Student: The target is a thioredoxin family protein from Paraburkholderia, possibly just one domain of it: MKLTRMMPSALAALLFSMTAFAGTTAPFDQKMFDDLAHTGKPVIISVRAPWCPICKVQVPVEDSVMKSDAFKDVTLMTVDFDSQKDILKELNVSKQSAILVYKSGREVGRSIGDKNKDSIETLMKKAI

The starting design is a 64-residue minibinder: MEFFDSLSSEEKEAVLRELVRMYRENRRRGGSEEERREILEIIKYLFGPFDDEELDELYYEYFQ

Backbone model:
């Protein structure tokens, strides 16, 4: 009976199909950021806070962009404005609602307080 | 900025809510433009830039 062998192959194909169509969103981690930079993979930094009304506008736009196939190799890392002040200092960010884009370990764009869908998308597209 | 940073998320939202309320009340009564500008600068410093229309939207969200 070949049912057992077919199940692993079918499951693997489904997993590959699902992972091929969206970018990754994760909390900021210095080792992950450094590893992505060293491998030439793009990173977007989204500086957020639960109390931030501008962030409430930005997050749905960011999520929508990250779900597109064009962003499948992009990692968006979230930085908490209140609890990760050391990271904010290293990034030279003093305000919540900042979005930074890194390509091959080099910053290629940033905004602070951007609420416009089109300009947010234009900035994020610098990652690809 | 150290005092504000020590507040919880709920407390920070309450600060924004009260500043927006103060701004709107001053405007409604035709109060001092200088006081309104000072309130706006505090909001901008703590929470980021907002124009008058955006502050009106925040007020309606908080005080329906």
């Amino acid at each position: 009976m070949k049912l057992t062998r077919m199940m692993p192959s079918a499951l693997a194909a489904l997993l590959f199909s699902m992972t091929a169509f969206a970018g990754t969103t994760a909390p900021f981690d210095q080792k992950m950021f450094d590893d992505l930079a060293h491998t030439g993979k793009p990173v977007i930094i989204s500086v957020r806070a639960p109390w931030c009304p501008i962030c409430k506008v930005q997050v749905p736009v960011e999520d929508s962009v990250m779900k597109s196939d064009a962003f499948k190799d992009v990692t968006l890392m979230t930085v908490d404005f209140d609890s990760q002040k050391d990271i904010l200092k290293e990034l030279n960010v003093s305000k919540q609602s900042a979005i930074l884009v890194y390509k091959s370990g080099r910053e290629v764009g940033r905004s602070i307080g951007d609420k416009n869908k089109d300009s947010i998308e234009t900035l994020m597209k610098k990652a690809i | 900025m150290e005092f504000f940073d020590s507040l919880s998320s709920e407390e920070k939202e309450a600060v924004l809510r009260e500043l927006v309320r103060m701004y709107r009340e001053n405007r409604r009564r035709g109060g001092s433009e200088e006081e309104r500008r000072e309130i706006l600068e505090i909001i901008k410093y703590l929470f980021g830039p907002f124009d008058d229309e955006e502050l009106d939207e925040l007020y309606y969200e908080y005080f329906q």

How does it sit on the target?

Tutor: The prediction cannot place it with confidence. All the structures and outcomes here are computed, with each design judged at its modelled interface, and none is measured. Each mutant is built on and compared with the incumbent, the best design so far.

Student: What happens with p.Leu46Ile/p.Gly48Arg?

Tutor: It ranks worse. The binder gains a β-branched residue in helix 3 and trades a flexible loop glycine for a long cation. Neither design has a reliable placement, so contacts cannot explain the drop.

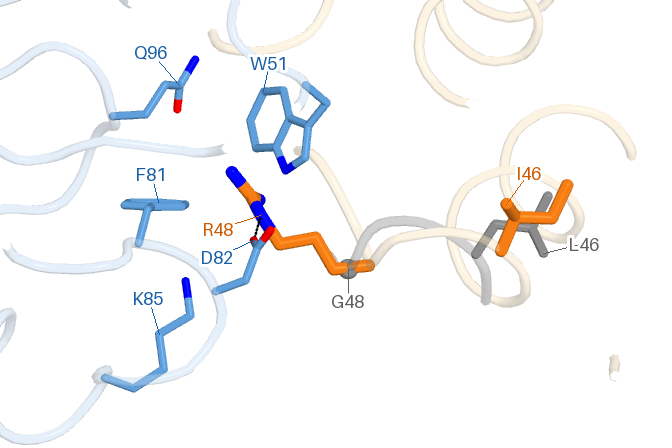
The p.Leu46Ile/p.Gly48Arg sites near target Trp51, Phe81, Asp82, Lys85 and Gln96, with the old binder overlaid on the new pose (old side chains gray, new orange, target blue). Only one of the repeated predictions is pictured each time, with dashes for its possible hydrogen bonds; the text counts only contacts that most of the models share.

Student: And p.Leu16Arg, in helix 2?

Tutor: This mutant also ranks worse. A hydrophobic side chain becomes charged, and the binder's position remains uncertain.

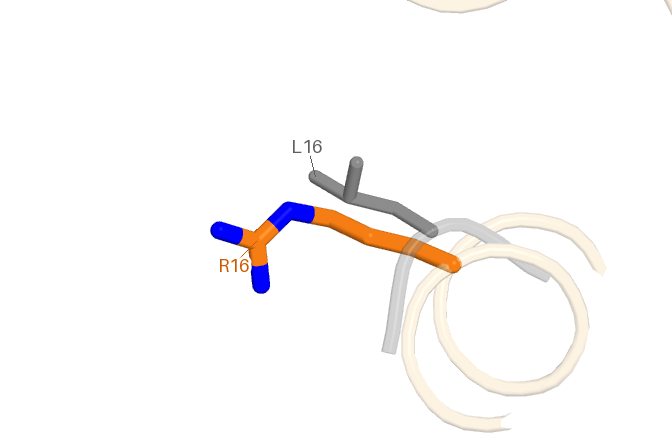
The p.Leu16Arg site, old binder overlaid on the new pose, with no target residue near enough to draw.

Student: How about p.Ser9Ile/p.Tyr45Trp?

Tutor: The pair is predicted to destabilize the complex. Adding hydrophobic bulk to helices 2 and 3 yields no dependable pose, so the starting design stays the incumbent.

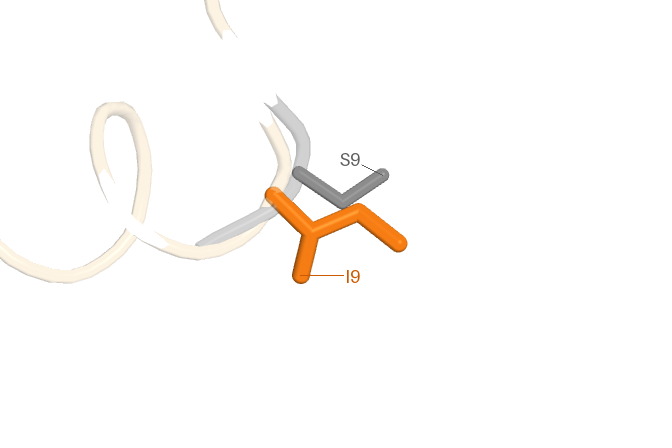
The p.Ser9Ile site, old binder overlaid on the new pose, with no target residue in range.

Student: What does p.Phe47Tyr do?

Tutor: It ranks far better and becomes the incumbent. The binder now takes a defined position, with Tyr47 in helix 3 lying against Trp51, a loop residue of the target. Only a hydroxyl is added. It may suit a partly exposed aromatic contact, but no hydrogen bond from it is evident, so the size of the gain is unexplained.

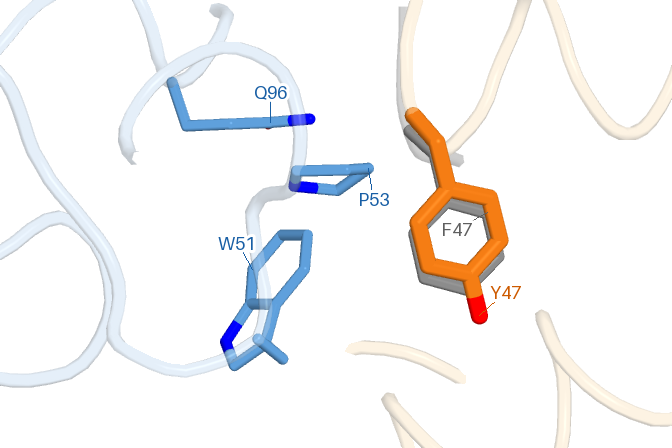
The p.Phe47Tyr site with target Trp51, Pro53 and Gln96.

Student: What about p.Lys12Glu?

Tutor: That is predicted to destabilize the complex greatly. The binder's Lys12, in helix 2, rests against target Trp51 and forms a salt bridge with target Asp82. Glutamate would put like charges together, which probably explains why the mutant has no reliable placement.

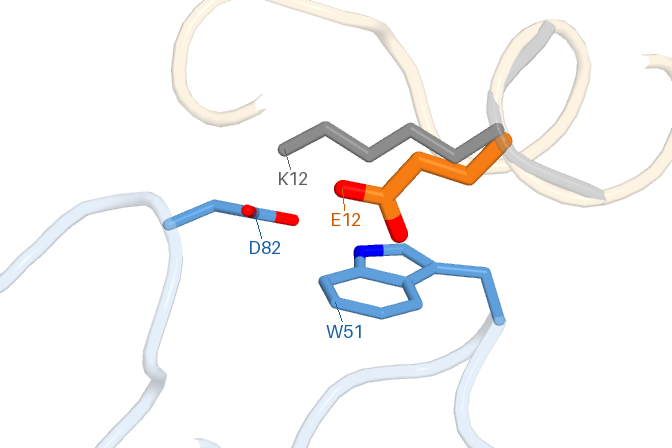
The p.Lys12Glu mutant overlaid on the earlier pose, with target Trp51 and Asp82.

Student: And p.Asp5Trp/p.Glu54Tyr?

Tutor: It ranks far worse, and the pose becomes uncertain. In the incumbent, Asp5 in helix 1 pairs with target Lys85, while Glu54 in helix 4 both lies against target Lys115 and pairs with its charge. Aromatic rings cannot make those salt bridges, though this mutant doesn't show which loss matters.

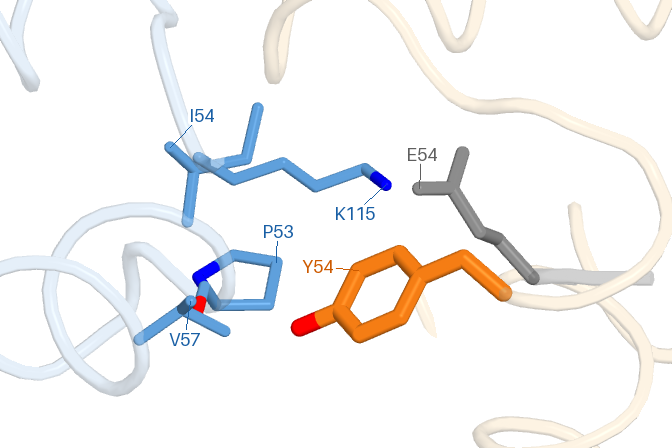
The p.Glu54Tyr site with target Pro53, Ile54, Val57 and Lys115.

Student: How does p.Leu46Arg/p.Glu54Asp fare?

Tutor: It ranks worse. Arg46 keeps leucine's backbone hydrogen bond to target Gln96. The shorter Asp54 keeps the salt bridge to target Lys115 but no longer packs against it, and binder Pro49 loses its backbone hydrogen bond to that lysine. Binder Ser9 and Pro49 gain contact with target Pro50 and Gly113, respectively. A looser hold on Lys115 may be the cost, but either substitution could be responsible.

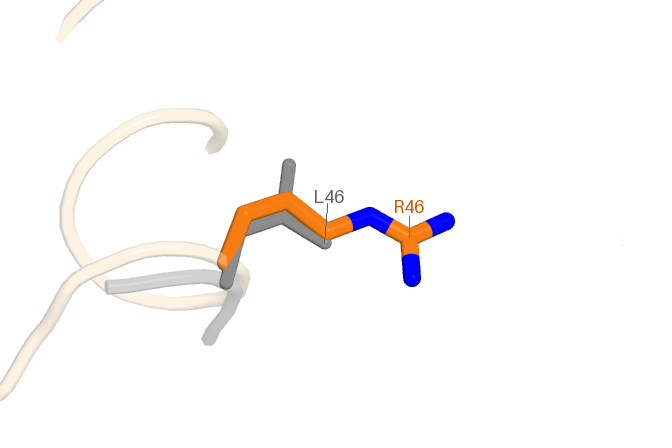
The p.Leu46Arg site, with no target residue close enough to show.

Student: What comes of p.Phe4Ile/p.Tyr45Glu?

Tutor: The prediction is a large destabilization. The binder's Phe4, in helix 1, packs against target Trp51, whereas isoleucine makes no lasting contact with the target. Glu45 retains tyrosine's backbone hydrogen bond to target Lys95. The lost aromatic contact is a plausible cause, but the change at 45 may contribute.

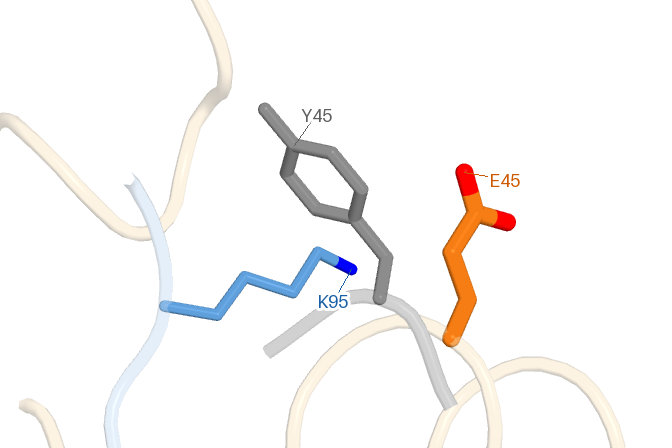
The p.Tyr45Glu site beside target Lys95.

Student: And p.Ser9Asp/p.Lys12Asn?

Tutor: This one ranks far worse, with no trustworthy pose. The binder's Ser9 only grazes target Pro50 and Trp51. Asn12 lacks lysine's reach and charge for target Asp82, which fits the p.Lys12Glu result, although the added acid at 9 could also hurt.

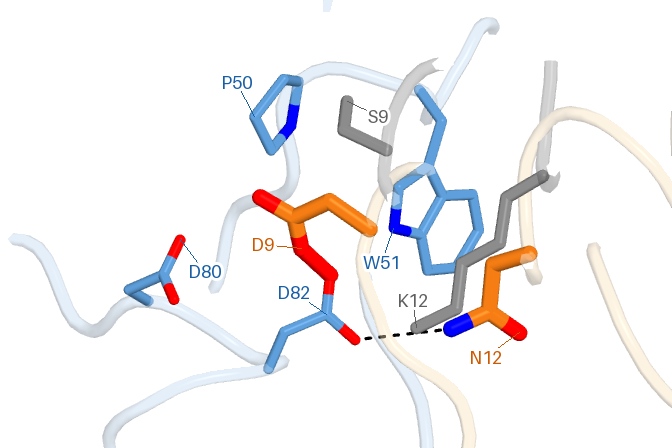
The p.Ser9Asp/p.Lys12Asn sites with target Pro50, Trp51, Asp80 and Asp82.

Student: What does p.Asp5Leu do?

Tutor: It ranks about the same, so the incumbent stays. The salt bridge to target Lys85 goes, and leucine settles against target Phe81 instead. Either the new hydrophobic contact compensates or the bridge contributes little.

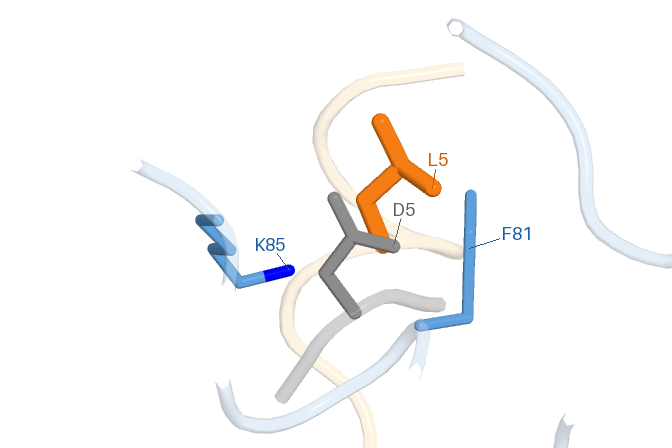
The p.Asp5Leu site with target Phe81 and Lys85.

Student: How about p.Leu46Tyr?

Tutor: It is predicted to destabilize the complex sharply. The backbone hydrogen bond to target Gln96 survives, binder Tyr47 and Tyr62 gain contact with target Pro53, and binder Pro49 reaches target Gly113. These contacts don't explain the drop. Perhaps leucine helps seat helix 3, since the mutants carrying isoleucine or arginine here also rank worse, though each has a second substitution.

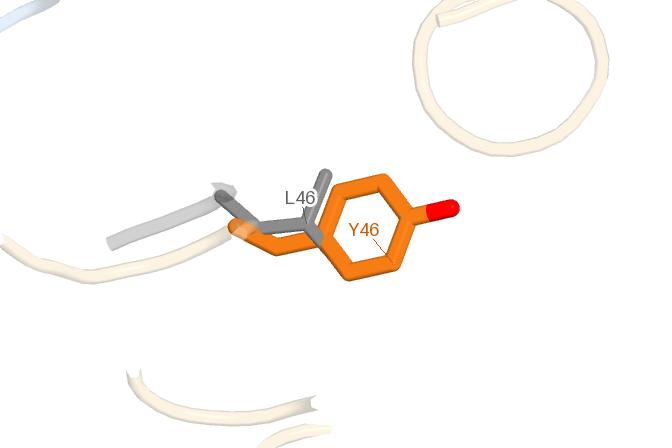
The p.Leu46Tyr site, with no target residue near enough to appear.

Student: And p.Met1Gln/p.Phe4Trp?

Tutor: That mutant ranks worse. The binder's first residue has no persistent target contact in either form, and Trp4 meets target Trp51 as phenylalanine does. The larger ring may fit less well, but the contacts leave the cause open.

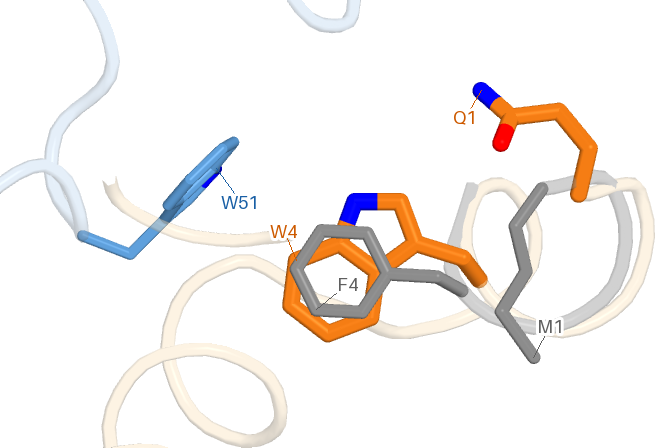
The p.Met1Gln/p.Phe4Trp sites with target Trp51.

Student: What happens with p.Leu16Met/p.Pro49Asp?

Tutor: It is predicted to stabilize the complex and takes over as the incumbent. Met16 lies against target Pro53, as leucine does, and Asp49, in the loop after helix 3, keeps the backbone hydrogen bond to target Lys115. Flexible methionine may mould better to the proline ring, or the loop may relax without its own proline. The contacts are unchanged, and neither substitution can take the credit alone.

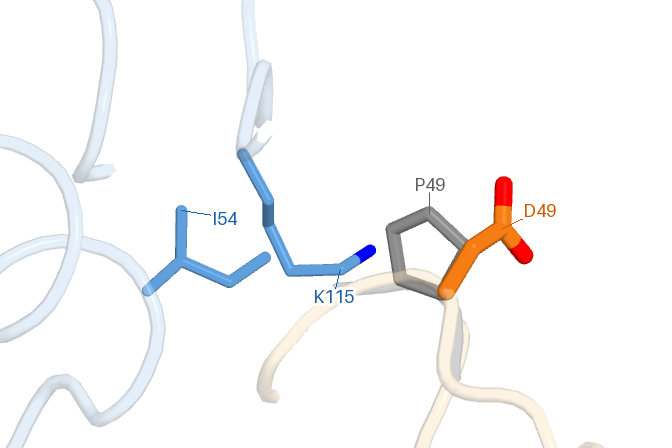
The p.Pro49Asp site with target Ile54 and Lys115.

Student: What about p.Tyr47Leu/p.Asp49Val?

Tutor: It ranks far worse, and the binder can no longer be placed reliably. Leucine removes the ring that meets target Trp51, and valine puts a β-branched side chain where the loop bonds to target Lys115. The earlier phenylalanine-to-tyrosine result makes position 47 a suspect, without clearing valine.

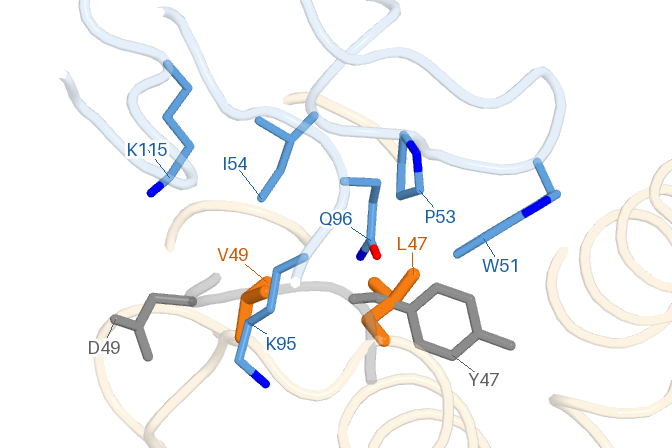
The p.Tyr47Leu/p.Asp49Val sites with target Trp51, Pro53, Ile54, Lys95, Gln96 and Lys115.

Student: And p.Glu54Ile?

Tutor: A large destabilization is predicted, and the pose is again uncertain. Isoleucine could offer packing, but it has no charge to pair with target Lys115. Both mutants lacking an acid at binder position 54 lose their placement, while the aspartate mutant keeps it, so the charge appears important.

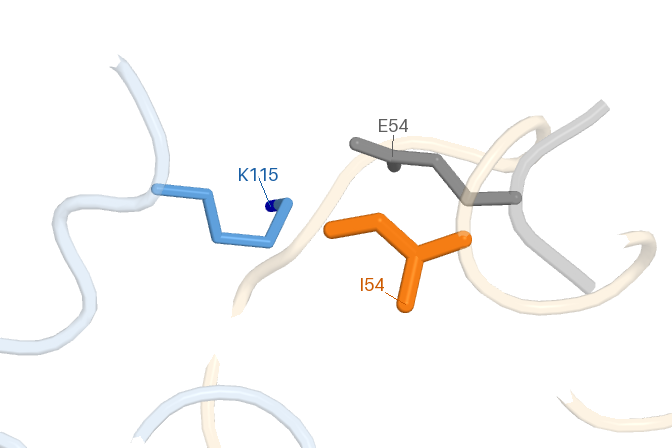
The p.Glu54Ile mutant overlaid on the earlier pose, with target Lys115.

Student: How does p.Asp49Asn fare?

Tutor: Its rank is essentially unchanged, and the incumbent stands. Asparagine keeps the backbone hydrogen bond to target Lys115, so a charge at 49 seems unnecessary. Binder Asp5 also loses its salt bridge to target Lys85, another sign that this pairing is dispensable.

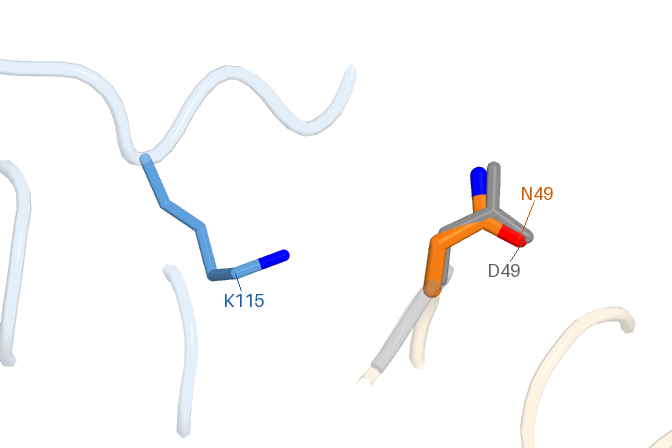
The p.Asp49Asn site beside target Lys115.

Student: Which design is best overall?

Tutor: The one carrying p.Leu16Met/p.Phe47Tyr/p.Pro49Asp, which ranks far better than the start and has a confidently predicted interface: MEFFDSLSSEEKEAVMRELVRMYRENRRRGGSEEERREILEIIKYLYGDFDDEELDELYYEYFQ

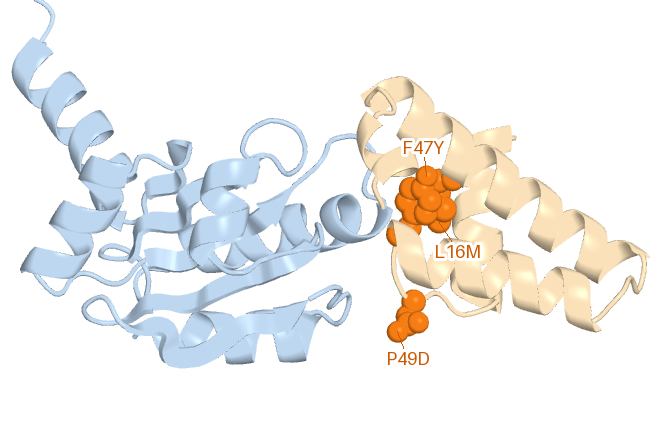
The whole final complex, target pale blue and binder pale orange, with side chains that differ from the start as orange spheres.

Student: So what does this target want from a binder?

Tutor: The predictions favor surrounding the target's Trp51, here with binder Phe4, Lys12, Glu13 and Tyr47. Tyrosine at 47 gives the clearest gain, and phenylalanine is the best supported choice at 4. Beside this cluster, binder Met16, Phe50 and Leu58 give hydrophobic cover to target Pro53, with Phe50 also reaching target Ile54, though the roles of Phe50 and Leu58 are untested.

They also favor two charge pairs: a lysine at binder position 12 for target Asp82, and an acid at 54, probably glutamate, for target Lys115. Binder positions 45, 46 and 49 make backbone hydrogen bonds to target Lys95, Gln96 and Lys115. Even so, side chains matter there: leucine is preferred at 46, while aspartate and asparagine do equally well at 49. Position 5 accepts aspartate or leucine.

The changes to avoid, by these predictions, are reversing the charge at 12, removing the acid at 54, putting tyrosine at 46 and, less certainly, trading the rings at 4 or 47 for aliphatic side chains.